# A helical minibinder against a putative pre-16S rRNA nuclease

The starting design was a 63-residue minibinder that laid two helices against a putative pre-16S rRNA nuclease from an unclassified Candidatus Omnitrophota bacterium.

Target sequence: MTYLGLDFGEKRIGVANSDELALMAHPLPFLEHRSDDQVMGAICRLVEEHGAEKIVVGLPRTMRGEIGLQAKVVLAFVDRLKEKTRCEVVTWDERLTSAEAEKTLLAQDVSRAKRKVRRDALAAQITLQSYLDFMSREKDVKDA

Starting binder sequence: SKIYDIFAFIKFLYKYEEALQQVLYQEMKENGETEEEYKYKYSYYMAEYLKEFKEKLKMILRR

Modelled complex:
Amino acid sequence: MTYLGLDFGEKRIGVANSDELALMAHPLPFLEHRSDDQVMGAICRLVEEHGAEKIVVGLPRTMRGEIGLQAKVVLAFVDRLKEKTRCEVVTWDERLTSAEAEKTLLAQDVSRAKRKVRRDALAAQITLQSYLDFMSREKDVKDA
Amino acid sequence: SKIYDIFAFIKFLYKYEEALQQVLYQEMKENGETEEEYKYKYSYYMAEYLKEFKEKLKMILRR
């Protein structure tokens, strides 16, 4: 019912949480990524606190959809996370997450400096929301 | 129940507002952003979220 979203980073892990109907995501404060053991423990605590049944991890791919070096690092992290939790862990494509946010900022009539200031604080939320929307469309097709 | 689900969903909107404030404030402090940049981002993301929230609420009401 409840999902967590993760945005892997070497210094920080972005975090998001879903509602109980799995319709909307919201961001949570990032986790410090000091070591694998420390951050895995923190993630497991979030799973318990939110009653999460699934963890969705953003997977960076090249613009051609290929698995690059960064994606291999994320997949190794996912493999270790699967060993630490009973929660289902899946990956989700990040190719348009930051670009889509930036497109929307550019649609506003804002100074060039402000348009160039961007932050990936909401990347986990955006990834999780994309996954939830995909799952909702698949359910609607099946029920139609 | 459907009415309980609707109330729980509406409560989630308020949780989003609080969470967004915390996350963007944390980002502002770490990146040295101005209060004006923070307020712009908050207004933008809140407006986009409300659009999606309304669409999802319609889906719940039609079930």

Binder helix 1 ran along the target's loop and strand from S18 to F30, with its far end near target R12 and A121. Helix 2 met target L23 and M24, formed a salt bridge with D133 and reached across to T104, L105 and Q108.

All the structures here were computed, and every verdict on binding comes from prediction rather than experiment. Each step mutated the parent, meaning the best design up to that point, and was compared with it.

## Along the two helices

Step 1, Y16F with E30K and E33K, ranked far lower. In the parent, binder Y16 lay against target H26 and P27, E30 paired with target R12, and E33 grazed target V117. The variant could not be placed reliably. A lysine facing R12 may have been repelled, but the mutations were not tested separately.

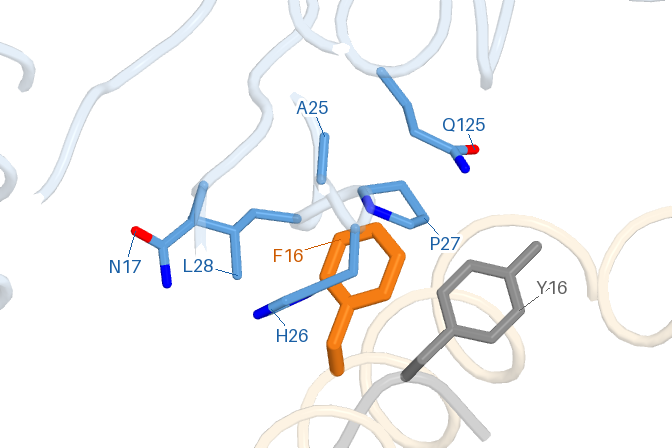
Y16F laid onto the parent's pose near target H26, P27 and Q125, with the old side chain gray, the new one orange and target residues blue. Here and below, any dashes link polar atoms that lie close in one sampled model; some don't hold up in repeat predictions, and the text doesn't count them.

With Y44N and K56F, step 2 was a poorer predicted binder. Binder Y44 had covered target T104, L105 and Q108, while K56 had touched target L23 and M24 and paired with D133. Phenylalanine cannot make that salt bridge, which is a plausible cost, though the new pose was too uncertain to tell.

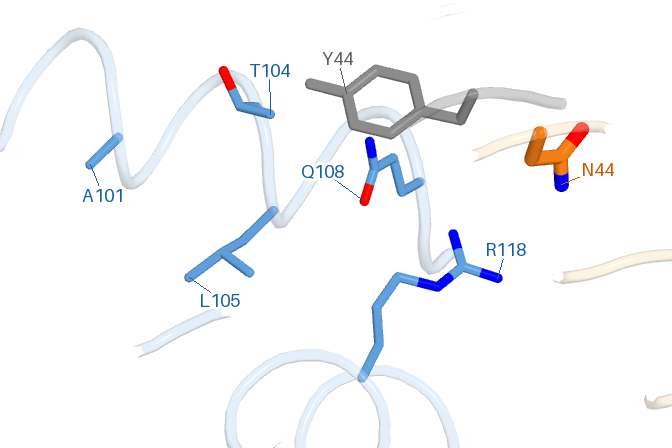
Y44N near target T104, L105 and Q108.

Step 3 combined E30A and Y49Q, and predicted binding was about unchanged. Binder A30 still touched target F30 but gave up the salt bridge to R12. Binder Q49 kept the tyrosine's contact with target M24 and added a hydrogen bond to Q125. Either both mutations were tolerated or their effects cancelled.

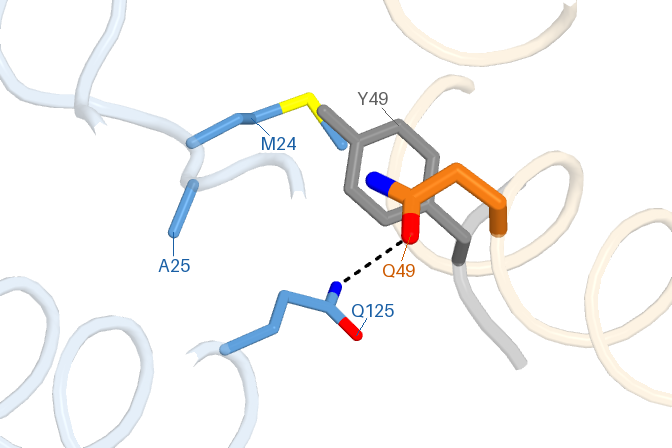
Y49Q beside target M24, A25 and Q125.

E27Y and Y44R made step 4 a much poorer predicted binder. Binder E27 had rested on target A121, and Y44 on the patch around target L105. No dependable pose emerged. A ring might crowd A121, and arginine might suit the leucine badly.

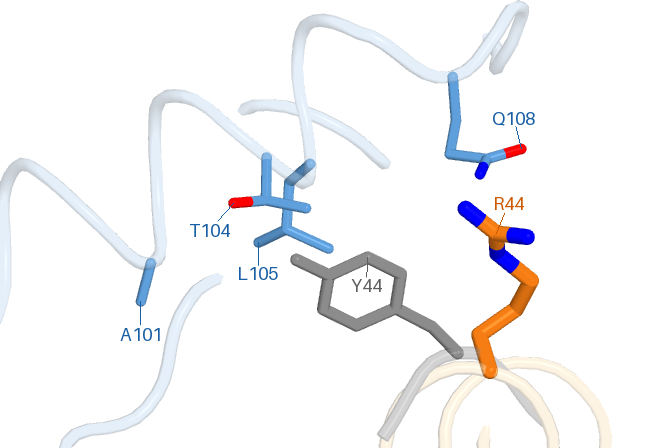
Y44R laid onto the parent's pose near target T104, L105 and Q108.

Step 5, A19I with Y44T, ranked about level. The larger binder I19 reached target L28 as well as H26, while T44 lost steady contact with the target. The tyrosine's packing therefore seemed dispensable, unless the isoleucine made up for it.

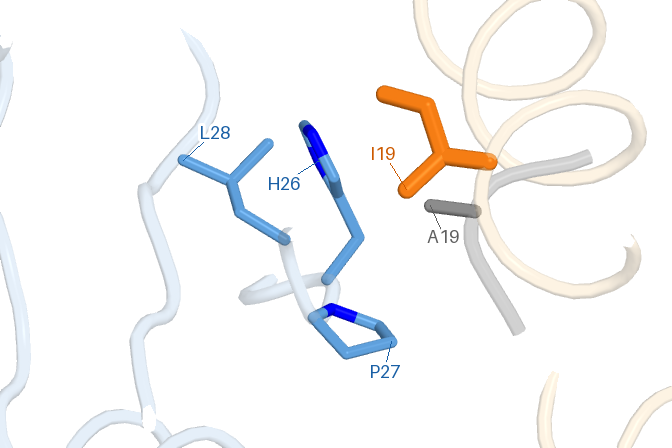
A19I beside target H26, P27 and L28.

In step 6, F12W, E27D and E37M left predicted binding much as it was. Binder W12 stayed on target S18, D19 and H26, trading M24 and A25 for N17. Binder D27 still touched target A121, and M37 lost the glutamate's contact with target K114. The larger ring fitted without evident benefit.

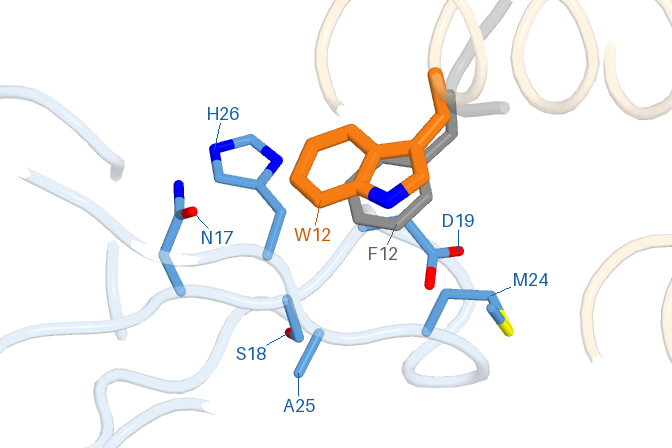
F12W among target N17, S18, D19, M24, A25 and H26.

## The surface around target A121

Step 7 introduced Q26E and E27P, and predicted binding was far weaker. Binder Q26 and E27 had lain against target F30 and A121, respectively. The variant had no trustworthy pose. Proline lacks the backbone NH that a helix needs, so distortion of helix 1 is a reasonable guess.

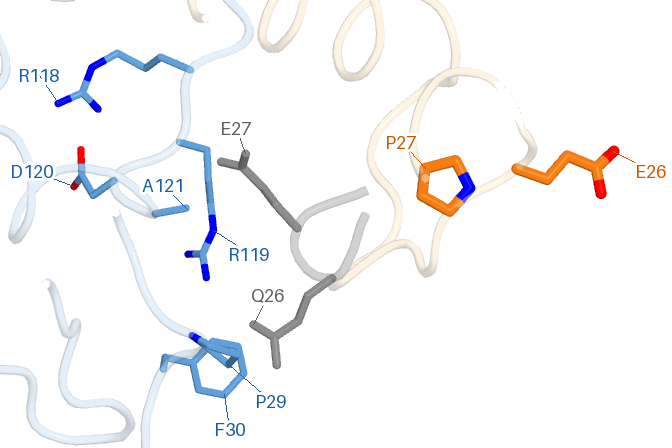
E27P and Q26E laid onto the parent's pose near target P29, F30 and A121.

V23I, E27Q and Y49K, in step 8, ranked far lower. Binder V23 had nestled among target P27, L28 and A121, with E27 also on A121 and Y49 on target M24. Extra bulk at binder position 23 or the shift toward positive charge could have mattered, but the placement was too doubtful to decide.

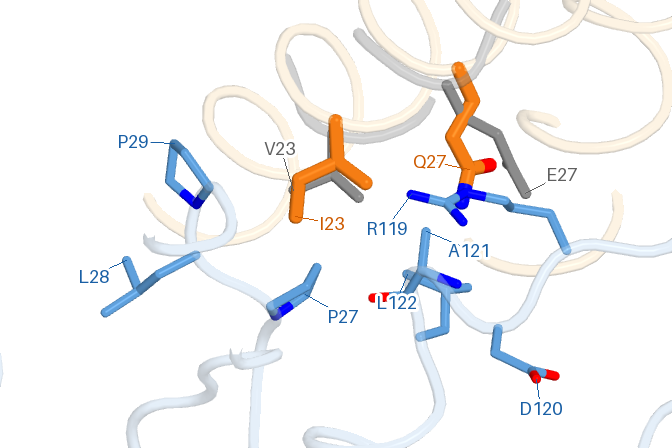
V23I and E27Q laid onto the parent's pose near target P27, L28 and A121.

## Target M24 and the neighbouring strand

Step 9, F9L with E52L, was a better predicted binder and became the parent. Binder L9 kept target L23 and M24 but no longer touched D19. Binder L52 packed against target M24 and Q129, and Y49 gained a hydrogen bond to the backbone of target A25. Replacing a carboxylate with leucine beside an oily methionine makes chemical sense, although the gain belongs to the pair.

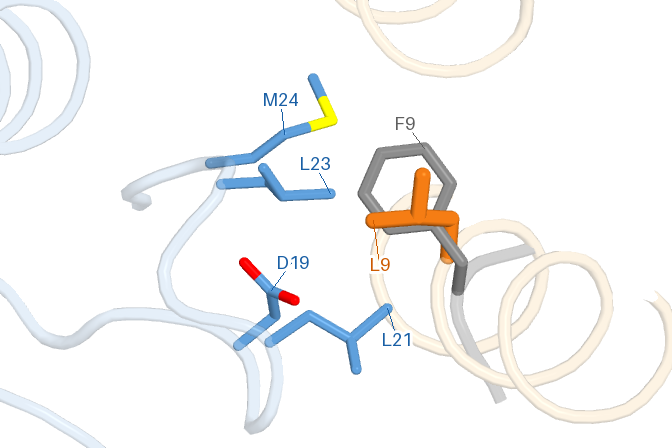
F9L beside target D19, L21, L23 and M24.

Predicted binding was far weaker in step 10, with Y49M and L52F. Methionine could not supply binder Y49's hydrogen bond to target A25, and phenylalanine may have been too bulky for the leucine's place between target M24 and Q129. Both ideas remain tentative, since the complex was not modelled convincingly.

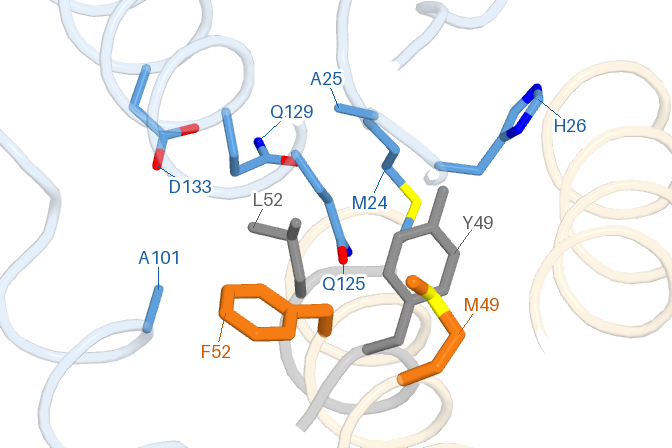
Y49M and L52F laid onto the parent's pose near target M24, A25 and Q129.

Step 11 paired Y16I with E30A and ranked higher, giving the next parent. Binder I16 kept target H26 but let go of P27, and A30 stayed on target F30 without the salt bridge to R12. Meanwhile, binder V23 and Q26 picked up target P29, and binder A8 reached target L21. Helix 1 may have seated itself better with the smaller side chains.

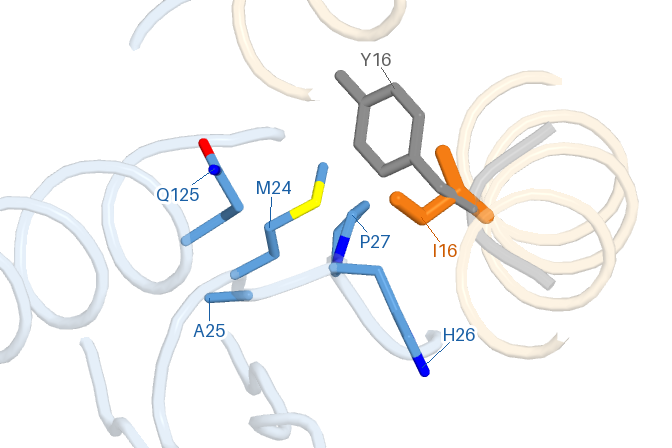
Y16I near target H26, P27 and Q125.

F12S, I16F and Y49Q made step 12 a far better predicted binder, and all three were carried forward. Binder F12 had spread over target S18, D19, M24, A25 and H26. S12 instead hydrogen-bonded to D19 and H26, with a backbone hydrogen bond to H26 as well. Binder F16 added target P27 and Q125 to its contact with H26, while Q49 kept only target M24, losing the tyrosine's hydrogen bonds to A25 and Q125. A small hydroxyl plausibly suited the aspartate and histidine better than a ring did, though the three mutations arrived together.

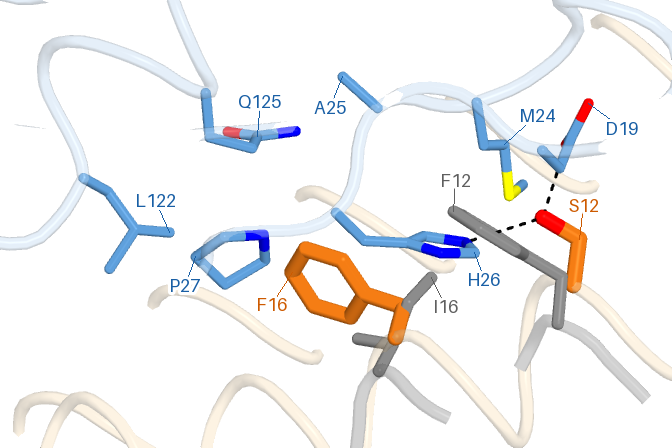
F12S and I16F near target D19, H26, P27 and Q125.

## The flanks of helix 1

Step 13, K15E with A19S, ranked about the same as its parent. Binder E15 packed against target H26, which the lysine had only brushed, and S19 touched target P27 as the alanine had. Neither new polar group found a hydrogen-bond partner on the target.

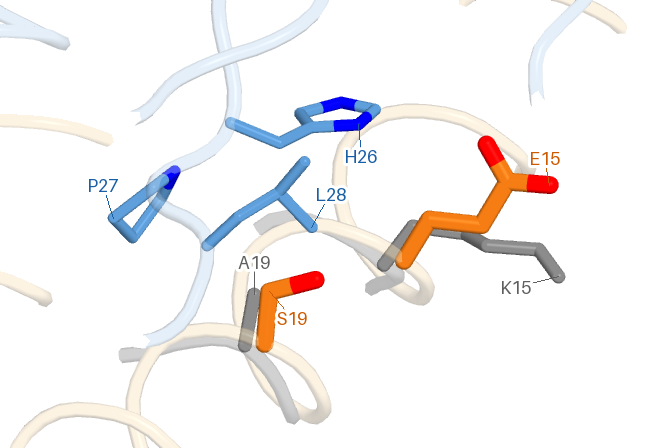
A19S and K15E near target H26, P27 and L28.

F7P and N31D made little difference to predicted binding in step 14. Binder position 7 had no steady target contact before or after, and D31 turned the asparagine's hydrogen bond with target R12 into a salt bridge. As at binder position 30, pairing a charge with this arginine brought no evident advantage.

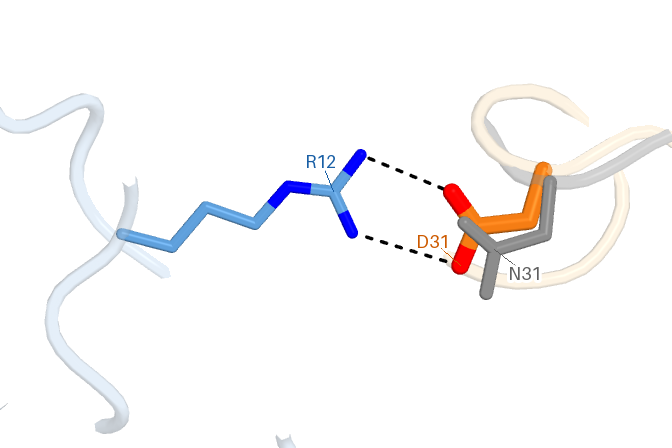
N31D beside target R12.

## Contacts along target D19 to F30

Step 15, V23L with Q49V, was a much poorer predicted binder. Binder L23 kept target P27 and A121 but lost L28 and P29, and V49 scarcely reached target M24. Some distance away, binder S12 lost its hydrogen bonds to target H26. The longer leucine may have shifted helix 1, although the valine could also have contributed.

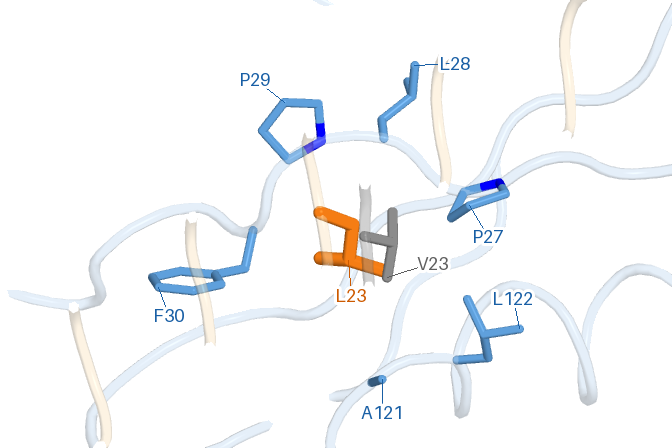
V23L among target P27, L28, P29 and A121.

With A30E, Y44V and F53W, step 16 ranked far lower. Binder E30 regained the salt bridge to target R12 but left target F30. Binder V44 grazed target L105, where the tyrosine by now had no steady contact, and W53 stayed on target M24. Binder S12 lost its hydrogen bonds to both target D19 and H26, which may explain the fall, though no single mutation can be blamed.

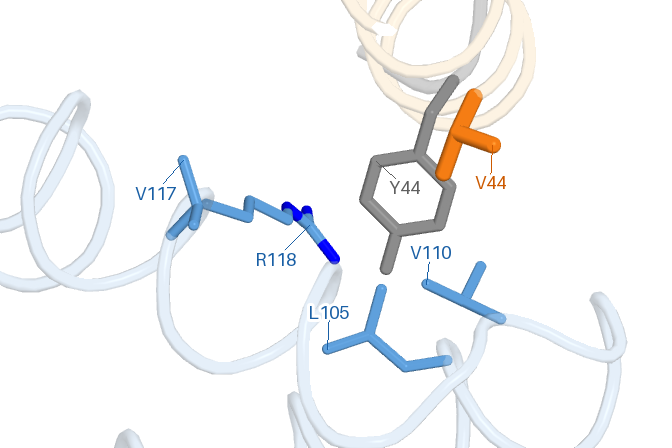
Y44V near target L105, V110, V117 and R118.

In step 17, L9F and L52V left the ranking essentially unchanged. Binder F9 added target L21 to L23 and M24, while V52 kept target Q129 but lost M24. Binder L13 and F16 gained contact with that methionine, perhaps compensating.

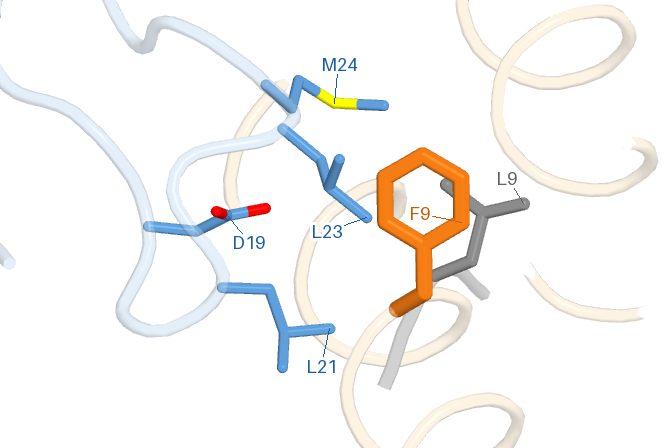
L9F beside target L21, L23 and M24.

Step 18 brought S12F and Y44F, and predicted binding was far weaker. Binder F12 recovered its broad packing on target S18, D19, M24, A25 and H26 at the expense of the serine's hydrogen bonds. Binder position 44 had no steady target contact with either ring, so the loss points mainly to the serine. Touching more of the target apparently did not replace well-matched polar contacts.

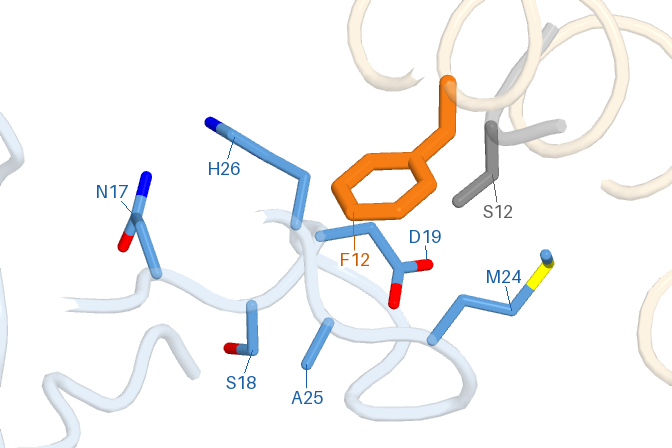
S12F among target S18, D19, M24, A25 and H26.

## The whole interface

The best design came from step 12. It carried F9L, F12S, Y16F, E30A, Y49Q and E52L, ranked far higher than the start, and had a confidently predicted interface.

Its sequence: SKIYDIFALIKSLYKFEEALQQVLYQEMKANGETEEEYKYKYSYYMAEQLKLFKEKLKMILRR

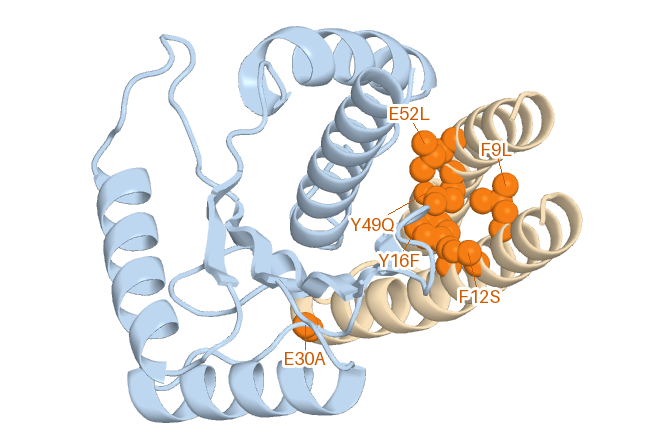
The final complex, with the target pale blue, the binder pale orange and side chains that differ from the start as orange spheres.

The predictions favor a binder that holds helix 1 closely along target D19 to F30. The clearest preference is for serine at binder position 12, hydrogen-bonded to target D19 and H26. Along the same helix, the best design has phenylalanine at 16 against target H26, P27 and Q125, a compact valine at 23 among target P27, L28, P29 and A121, and alanine at 30 on target F30.

Around target L23 and M24, the predictions favor nonpolar packing, supplied by binder L9, L52 and F53, with Q49 alongside. Phenylalanine at 9 together with valine at 52 is tolerated. Binder K56 pairs with target D133 and seems worth keeping, whereas position 44 makes no steady contact in the best design, and salt bridges to target R12 show no clear benefit.

The main thing to avoid is losing the serine's hydrogen bonds, whether by restoring a ring or by disturbing them from elsewhere. The predictions also argue against larger side chains at binder position 23, phenylalanine at 52 or 56, and proline or tyrosine at 27, though each of these was seen only alongside other mutations.